The target is a type II toxin-antitoxin system RelE/ParE family toxin from Alphaproteobacteria.

Target sequence: MKRTVRLTQTARRDLLRLEDFLAEKSPEAANRAMNALSGALLSLGEHAERGRPAQEPGLRQINVPFGNSGYVIRYRIGPSAVVVTRVKHARER

Starting minibinder: MSKEEKKEAKLNMIFKAMMKVVKTDDDEGKTQAAFAILKLAKAGKLDEAIAKLEKLAKDNPELKELVKKLKQ

The two are predicted to dock like this:
């Protein structure tokens, strides 16, 4: 089922924070991480139901592999939209 | 630069610009356009990506300048 992908302001700030953190050490790594995250975000438009239930009721998440760890995208599935609510480093709480 | 290297550089320029839109623009229409362009760029469909970008750039001077560079 095809849905639009929307981001909350918190999710947008998460992406900026994650990029800034990596860019301080390696601008190339930051670019590769954003590329991985963009691919995962795009996939939610057609494959959002493949994610696992998150701890929060009604939310799902997918893992995005990157280096030795990766990221988690947390989102809600609506009738015509997937709303991305958080993007976190995989070891973040 | 070879033709392939020029194409890859242009696709990377499009990728960076569209991720900036996704991260900073809260307009749903612009975000959807950016994702559509990202999908084309990641598929290596440069001409299609430029065509969609030109429509998105209509009232954005920074994106208009990018389109100008991509068409060189």
């Amino acid at each position: 089922m095809k849905r639009t992908v929307r981001l909350t302001q918190t999710a947008r700030r998460d992406l900026l924070r994650l990029e800034d953190f990596l860019a301080e050490k390696s601008p190339e790594a930051a670019n590769r991480a954003m590329n991985a995250l963009s691919g995962a975000l795009l996939s939610l438009g057609e494959h959002a139901e493949r994610g696992r239930p998150a701890q929060e009721p009604g939310l799902r998440q997918i893992n995005v592999p990157f280096g030795n760890s990766g990221y988690v995208i947390r989102y809600r599935i609506g009738p015509s939209a997937v709303v991305v609510t958080r993007v976190k480093h995989a070891r973040e709480r | 630069m070879s033709k392939e290297e020029k194409k890859e550089a242009k696709l990377n320029m499009i990728f960076k610009a569209m991720m900036k839109v996704v991260k900073t623009d809260d307009d749903e229409g612009k975000t959807q356009a950016a994702f559509a362009i990202l999908k084309l760029a990641k598929a290596g469909k440069l001409d299609e990506a430029i065509a969609k970008l030109e429509k998105l750039a209509k009232d954005n001077p920074e994106l208009k300048e990018l389109v100008k560079k991509l068409k060189q």

All structures and binding outcomes here are computed predictions, not experimental measurements.

## Variant 1

What happens when binder Lys16, in helix 1, changes to Ser?

Prediction: The ranking is about the same, so the starting design remains the running best. Either side chain only grazes target Asn31, which suggests there is little to lose here.

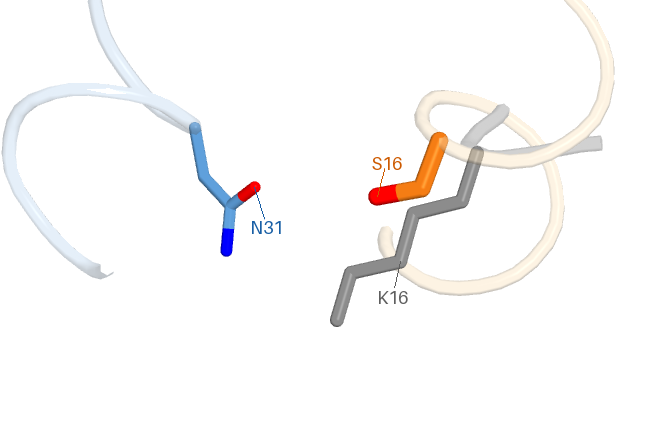
Lys16 to Ser beside target Asn31, with the old side chain gray, the new one orange and the target blue. Each close-up shows one of several predicted models, with close polar atoms joined by dashes; the discussion ignores those that don't recur across predictions.

## Variant 2

How does the binder fare with Lys23 to Met in helix 1 and Phe35 to Leu in helix 2?

Prediction: It is predicted to bind better and becomes the running best. Met23 keeps lysine's contacts with target Leu15 and Leu16, and rests against target Glu19 instead of forming a salt bridge. Leu35 retains target Val5 and Leu42 but gives up Leu7 and Leu41. Methionine may suit its nonpolar neighbors better, though neither substitution can be credited alone.

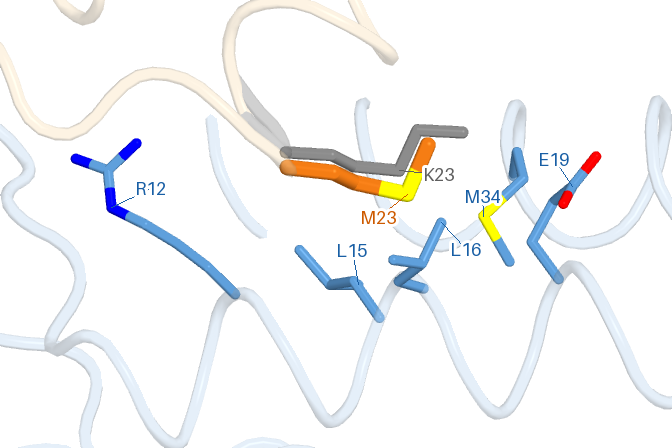
Lys23 to Met, with target Leu15, Leu16 and Glu19.

## Variant 3

What if helix 1 takes Phe15 to Asn, Met19 to Glu and Val22 to Asp?

Prediction: The calculation strongly disfavors this variant, and it is dropped. In the running best, binder Phe15 and Met19 cover target Met34 and Ser38, while binder Val22 meets target Leu7. No reliable binding arrangement emerges afterward, plausibly because polar and charged groups are costly to bury on this largely nonpolar patch.

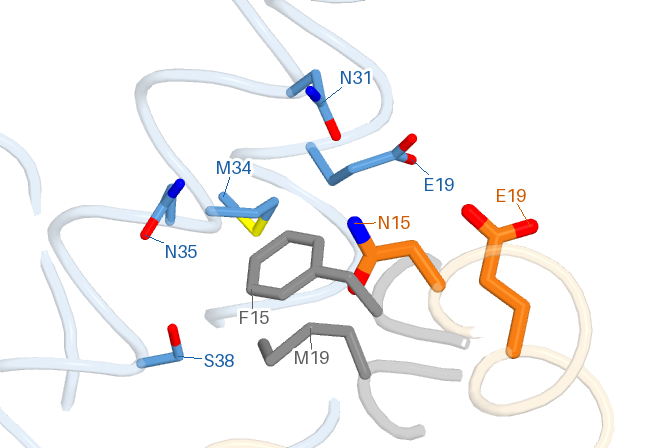
Phe15 to Asn and Met19 to Glu, overlaid on the earlier pose near target Met34, Asn35 and Ser38.

## Variant 4

What follows from returning binder Met23 to Lys while changing Lys42 to Phe in helix 2?

Prediction: The pair ranks far lower and is not kept. The binder docks differently: position 23 leaves target Leu15, Leu16 and Glu19 for Asn35 and Gly39, while position 42 trades hydrogen bonds with target Asn35 for packing against Arg12 and Leu16. Since Lys23 fits the original pose in the starting design, Phe42 may contribute to the shift.

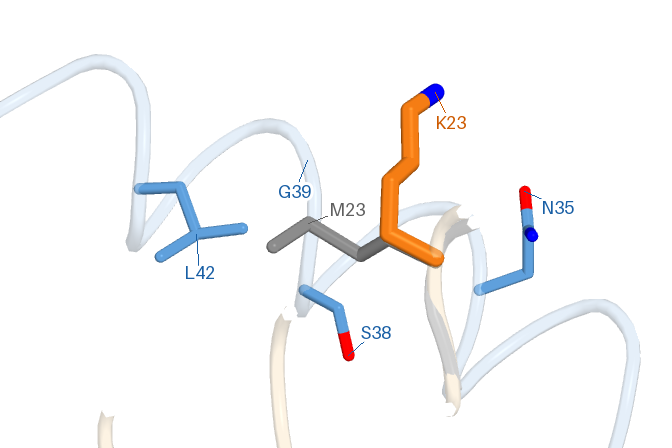
Met23 to Lys near target Asn35 and Gly39, with the old binder overlaid on the new pose.

## Variant 5

Does Met18 to Ala, in the binder's first helix, make a difference?

Prediction: This substitution is expected to enhance affinity and is carried forward. Neither residue touches the target consistently, and binder Met19 loses its contact with target Ser38, so the contacts do not explain the gain.

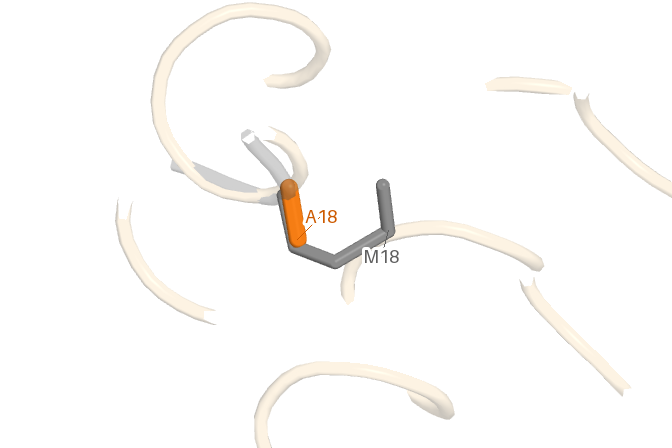
Met18 to Ala, with no target residue near enough to draw.

## Variant 6

How do Lys16 to Thr and Val21 to Glu in helix 1 combine with Lys39 to Trp in helix 2?

Prediction: The variant is predicted to bind far worse and is discarded. Thr16 still brushes target Asn31, Glu21 loses a faint contact with target Arg12, and binder Asn12 loses its hydrogen bond to target Asn31. Trp39 removes a like charge near target Lys2, yet only skims target Leu42, against which lysine packs. Poorer packing may contribute, but the effects cannot be separated.

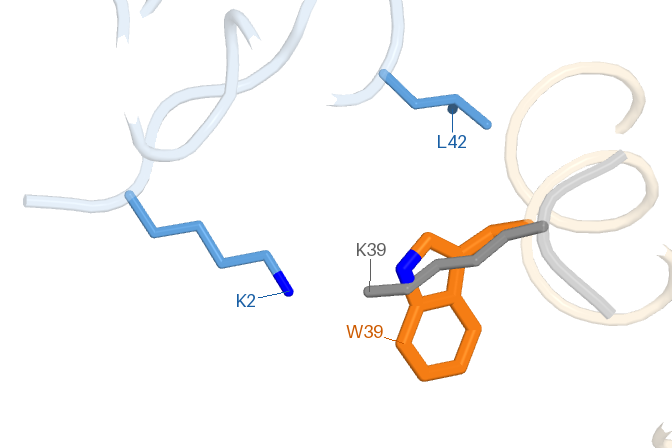
Lys39 to Trp, with target Lys2 and Leu42.

## Variant 7

What comes of Asn12 to Gln and Phe15 to Leu in helix 1, plus Lys42 to His in helix 2?

Prediction: The calculation favors this set, making it the running best. Position 12 moves its hydrogen bond from target Asn31 to Asn35, while position 15 sheds most of its packing. His42 replaces hydrogen bonds to target Asn35 with packing against Asn35 and Gly39 and a hydrogen bond to Ser38. Binder Met19 gains target Leu15 and Ser38, and binder Lys20 forms a salt bridge with target Glu19. The benefit may come from this overall resettling.

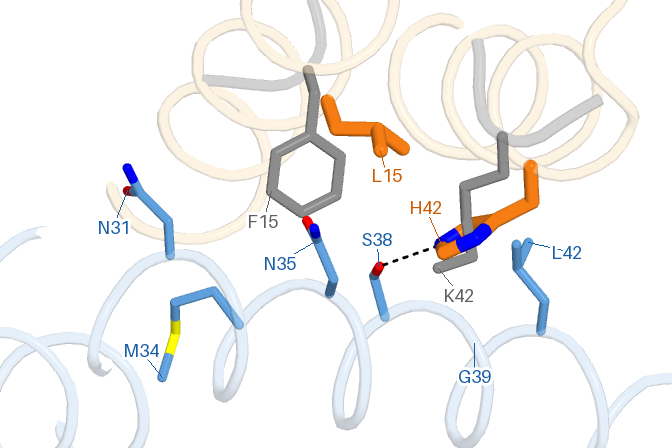
Lys42 to His and Phe15 to Leu, with target Asn35, Ser38 and Gly39.

## Variant 8

What does Asp25 to Asn do in the binder's loop?

Prediction: Expected affinity is essentially unchanged, and Asp25 stays. Both residues hydrogen-bond to target Arg12 through their backbone, which probably makes the side chain's charge secondary.

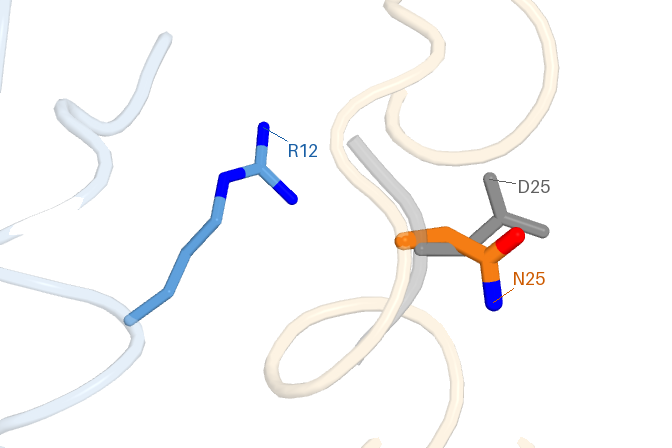
Asp25 to Asn beside target Arg12.

## Variant 9

What about Lys20 to Arg in helix 1, with Asp25 to Glu and Asp26 to Pro in the loop?

Prediction: The variant ranks about level with the running best, which stands. Arg20 preserves the salt bridge to target Glu19, and Glu25 the backbone hydrogen bond to target Arg12. Pro26 loses a hydrogen bond to target Gln9 and only brushes Arg12, with no evident net cost.

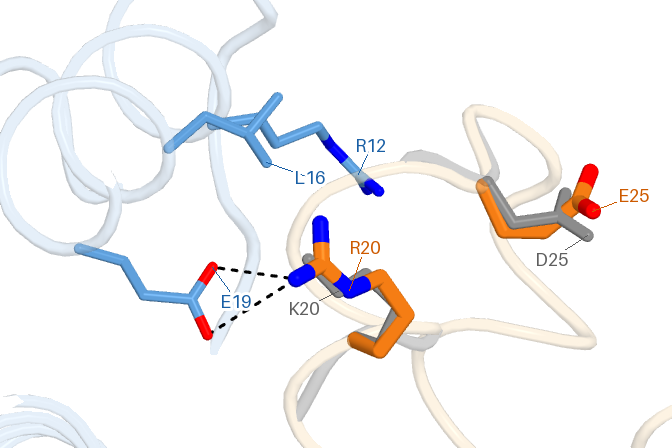
Lys20 to Arg and Asp25 to Glu, with target Arg12, Leu16 and Glu19.

## Variant 10

Suppose helix 2 carries Glu28 to Asp, Leu35 to Met and Leu38 to Phe: what then?

Prediction: The combination is expected to reduce affinity sharply and is set aside. Asp28 keeps the salt bridge to target Arg6 and adds one to Arg12, Met35 adds target Leu41, and position 38 stays against target Ser38. However, binder Gln12, Met19 and Lys20 lose target Asn35, Leu15 and Glu19, respectively, even as Met19 and Met23 find new contacts. Extra bulk on helix 2 may unsettle helix 1.

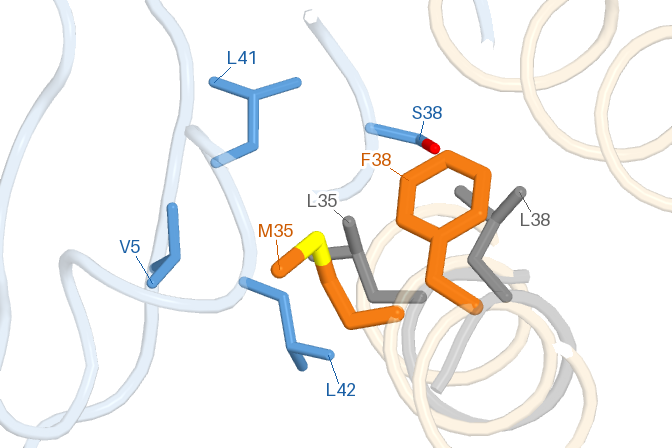
Leu35 to Met and Leu38 to Phe, with target Val5, Ser38, Leu41 and Leu42.

## Variant 11

How does changing binder Leu15 to Lys, in helix 1, affect the ranking?

Prediction: It hardly moves, so leucine is retained. Both residues make only glancing contact with target Asn35, probably leaving room for a charge to stay in water. Binder His42 gains target Leu42 without apparent benefit.

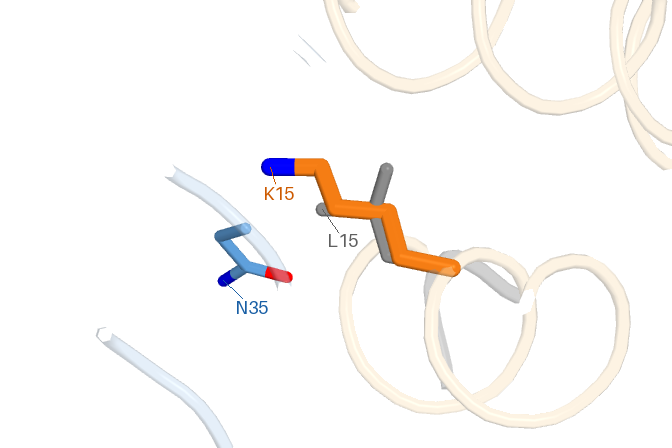
Binder Leu15 to Lys beside target Asn35.

## Variant 12

What is the effect of Thr31 to Glu in helix 2?

Prediction: The calculation shows no clear preference, and Thr31 stays. Threonine packs against and hydrogen-bonds to target Arg12. Glutamate forms salt bridges with target Arg6 and Arg12 and a hydrogen bond to the backbone of Leu7, but binder Asp25 loses its backbone bond to Arg12. That loss, or the cost of stripping water from a charge, may offset the gains.

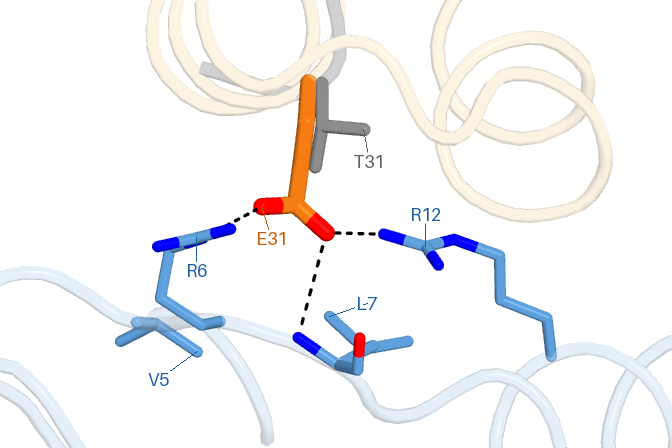
Thr31 to Glu, with target Arg6, Leu7 and Arg12.

## Variant 13

Where do Met19 to Lys in helix 1 and Thr31 to Arg in helix 2 leave the binder?

Prediction: It ranks far lower, and neither is adopted. Lys19 keeps target Met34 and hydrogen-bonds to Asn35, but loses methionine's packing against target Leu15 and Ser38. Arg31 puts a positive charge beside target Arg12, which loses hydrogen bonds with binder positions 22, 25 and 31. Repulsion and lost packing are both plausible causes.

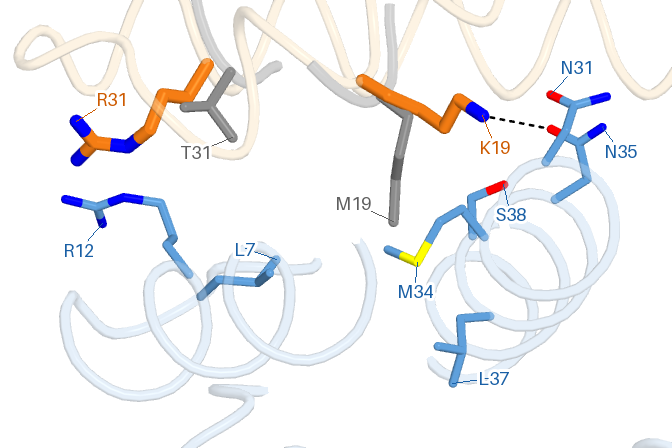
Met19 to Lys and Thr31 to Arg, with target Arg12, Met34 and Asn35.

## Variant 14

What results from Met19 to Arg and Met23 to Glu in helix 1, alongside Glu28 to Gln in helix 2?

Prediction: Binding is predicted to be much worse, so the running best holds. The variant cannot be placed on the target with confidence. Charges replace both methionines that meet target Leu15, and Gln28 cannot form a salt bridge with target Arg6, so both helices probably lose support.

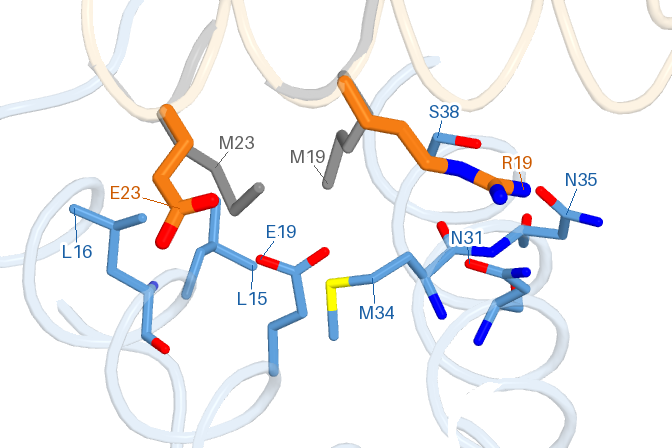
Met19 to Arg and Met23 to Glu, overlaid on the earlier pose near target Leu15, Glu19 and Met34.

## Variant 15

How does the binder respond to Gln12 to Asn and Leu15 to Lys in helix 1, with Thr31 to Val in helix 2?

Prediction: Its ranking is similar, and the set is not carried forward. Positions 12 and 15 keep their contacts with target Asn35. Val31 cannot make threonine's hydrogen bond to target Arg12, but the backbone of binder Met23 gains one, perhaps compensating.

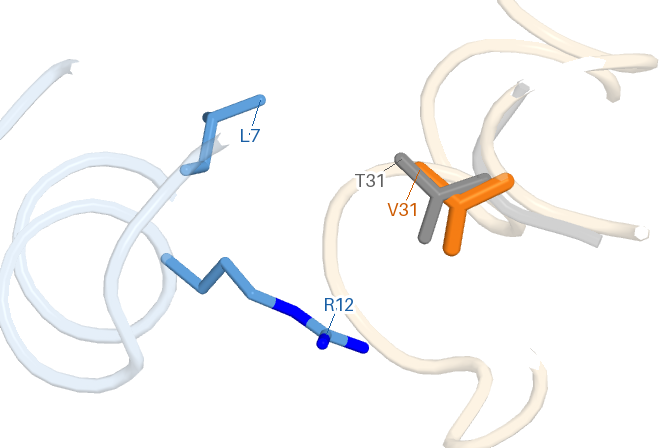
Thr31 to Val, with target Leu7 and Arg12.

## Variant 16

What happens with Lys39 to Ile in helix 2?

Prediction: The substitution is disfavored by the calculation, and lysine remains. Both residues lie against target Leu42, but binder Met19 loses target Met34, and binder Thr31 no longer packs against target Arg12. Isoleucine's branching near the backbone may alter how the helices sit.

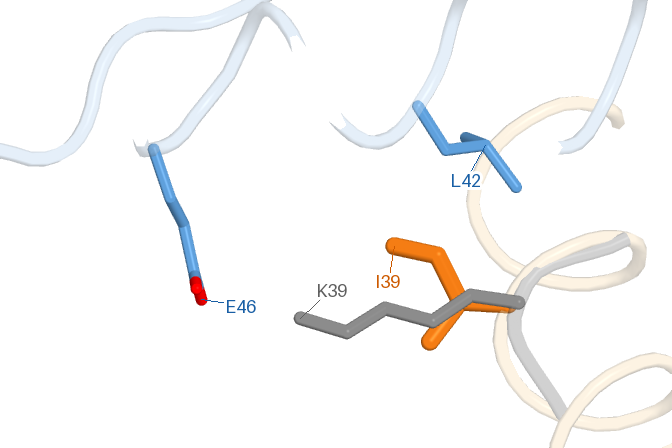
Lys39 to Ile, with target Leu42 and Glu46.

## What the predictions favor

The best design overall is variant 7, which ranks far higher than the start. It carries Asn12 to Gln, Phe15 to Leu, Met18 to Ala, Lys23 to Met, Phe35 to Leu and Lys42 to His.

Final sequence: MSKEEKKEAKLQMILKAAMKVVMTDDDEGKTQAALAILKLAHAGKLDEAIAKLEKLAKDNPELKELVKKLKQ

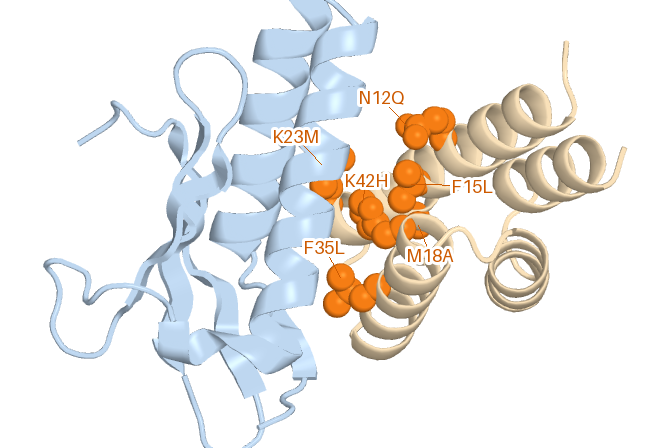
The final complex, with the target pale blue, the binder pale orange and the substituted side chains as orange spheres.

The predictions favor a nonpolar center. Binder Met19, Val22 and Met23 cover target Leu7, Leu15, Leu16 and Met34, while binder Leu35 and Leu38 meet target Val5, Leu42 and Ser38. Around it, the favored design pairs binder Glu28 with target Arg6 and binder Lys20 with target Glu19, and offers hydrogen bonds to target Arg12, Asn35 and Ser38 from the binder's loop backbone, Gln12 and His42, respectively. Only Ala18 is shown to help on its own, for reasons the contacts leave open.

Binder positions 15, 16, 25 and 31 each tolerate a single substitution, and extra salt bridges do not guarantee better predicted binding. Position 39 ranks higher with lysine than isoleucine. Judging from combined substitutions, the predictions argue against charges at binder positions 19, 22 and 23, a positive side chain beside target Arg12, and bulky hydrophobic rings at binder positions 38, 39 and 42.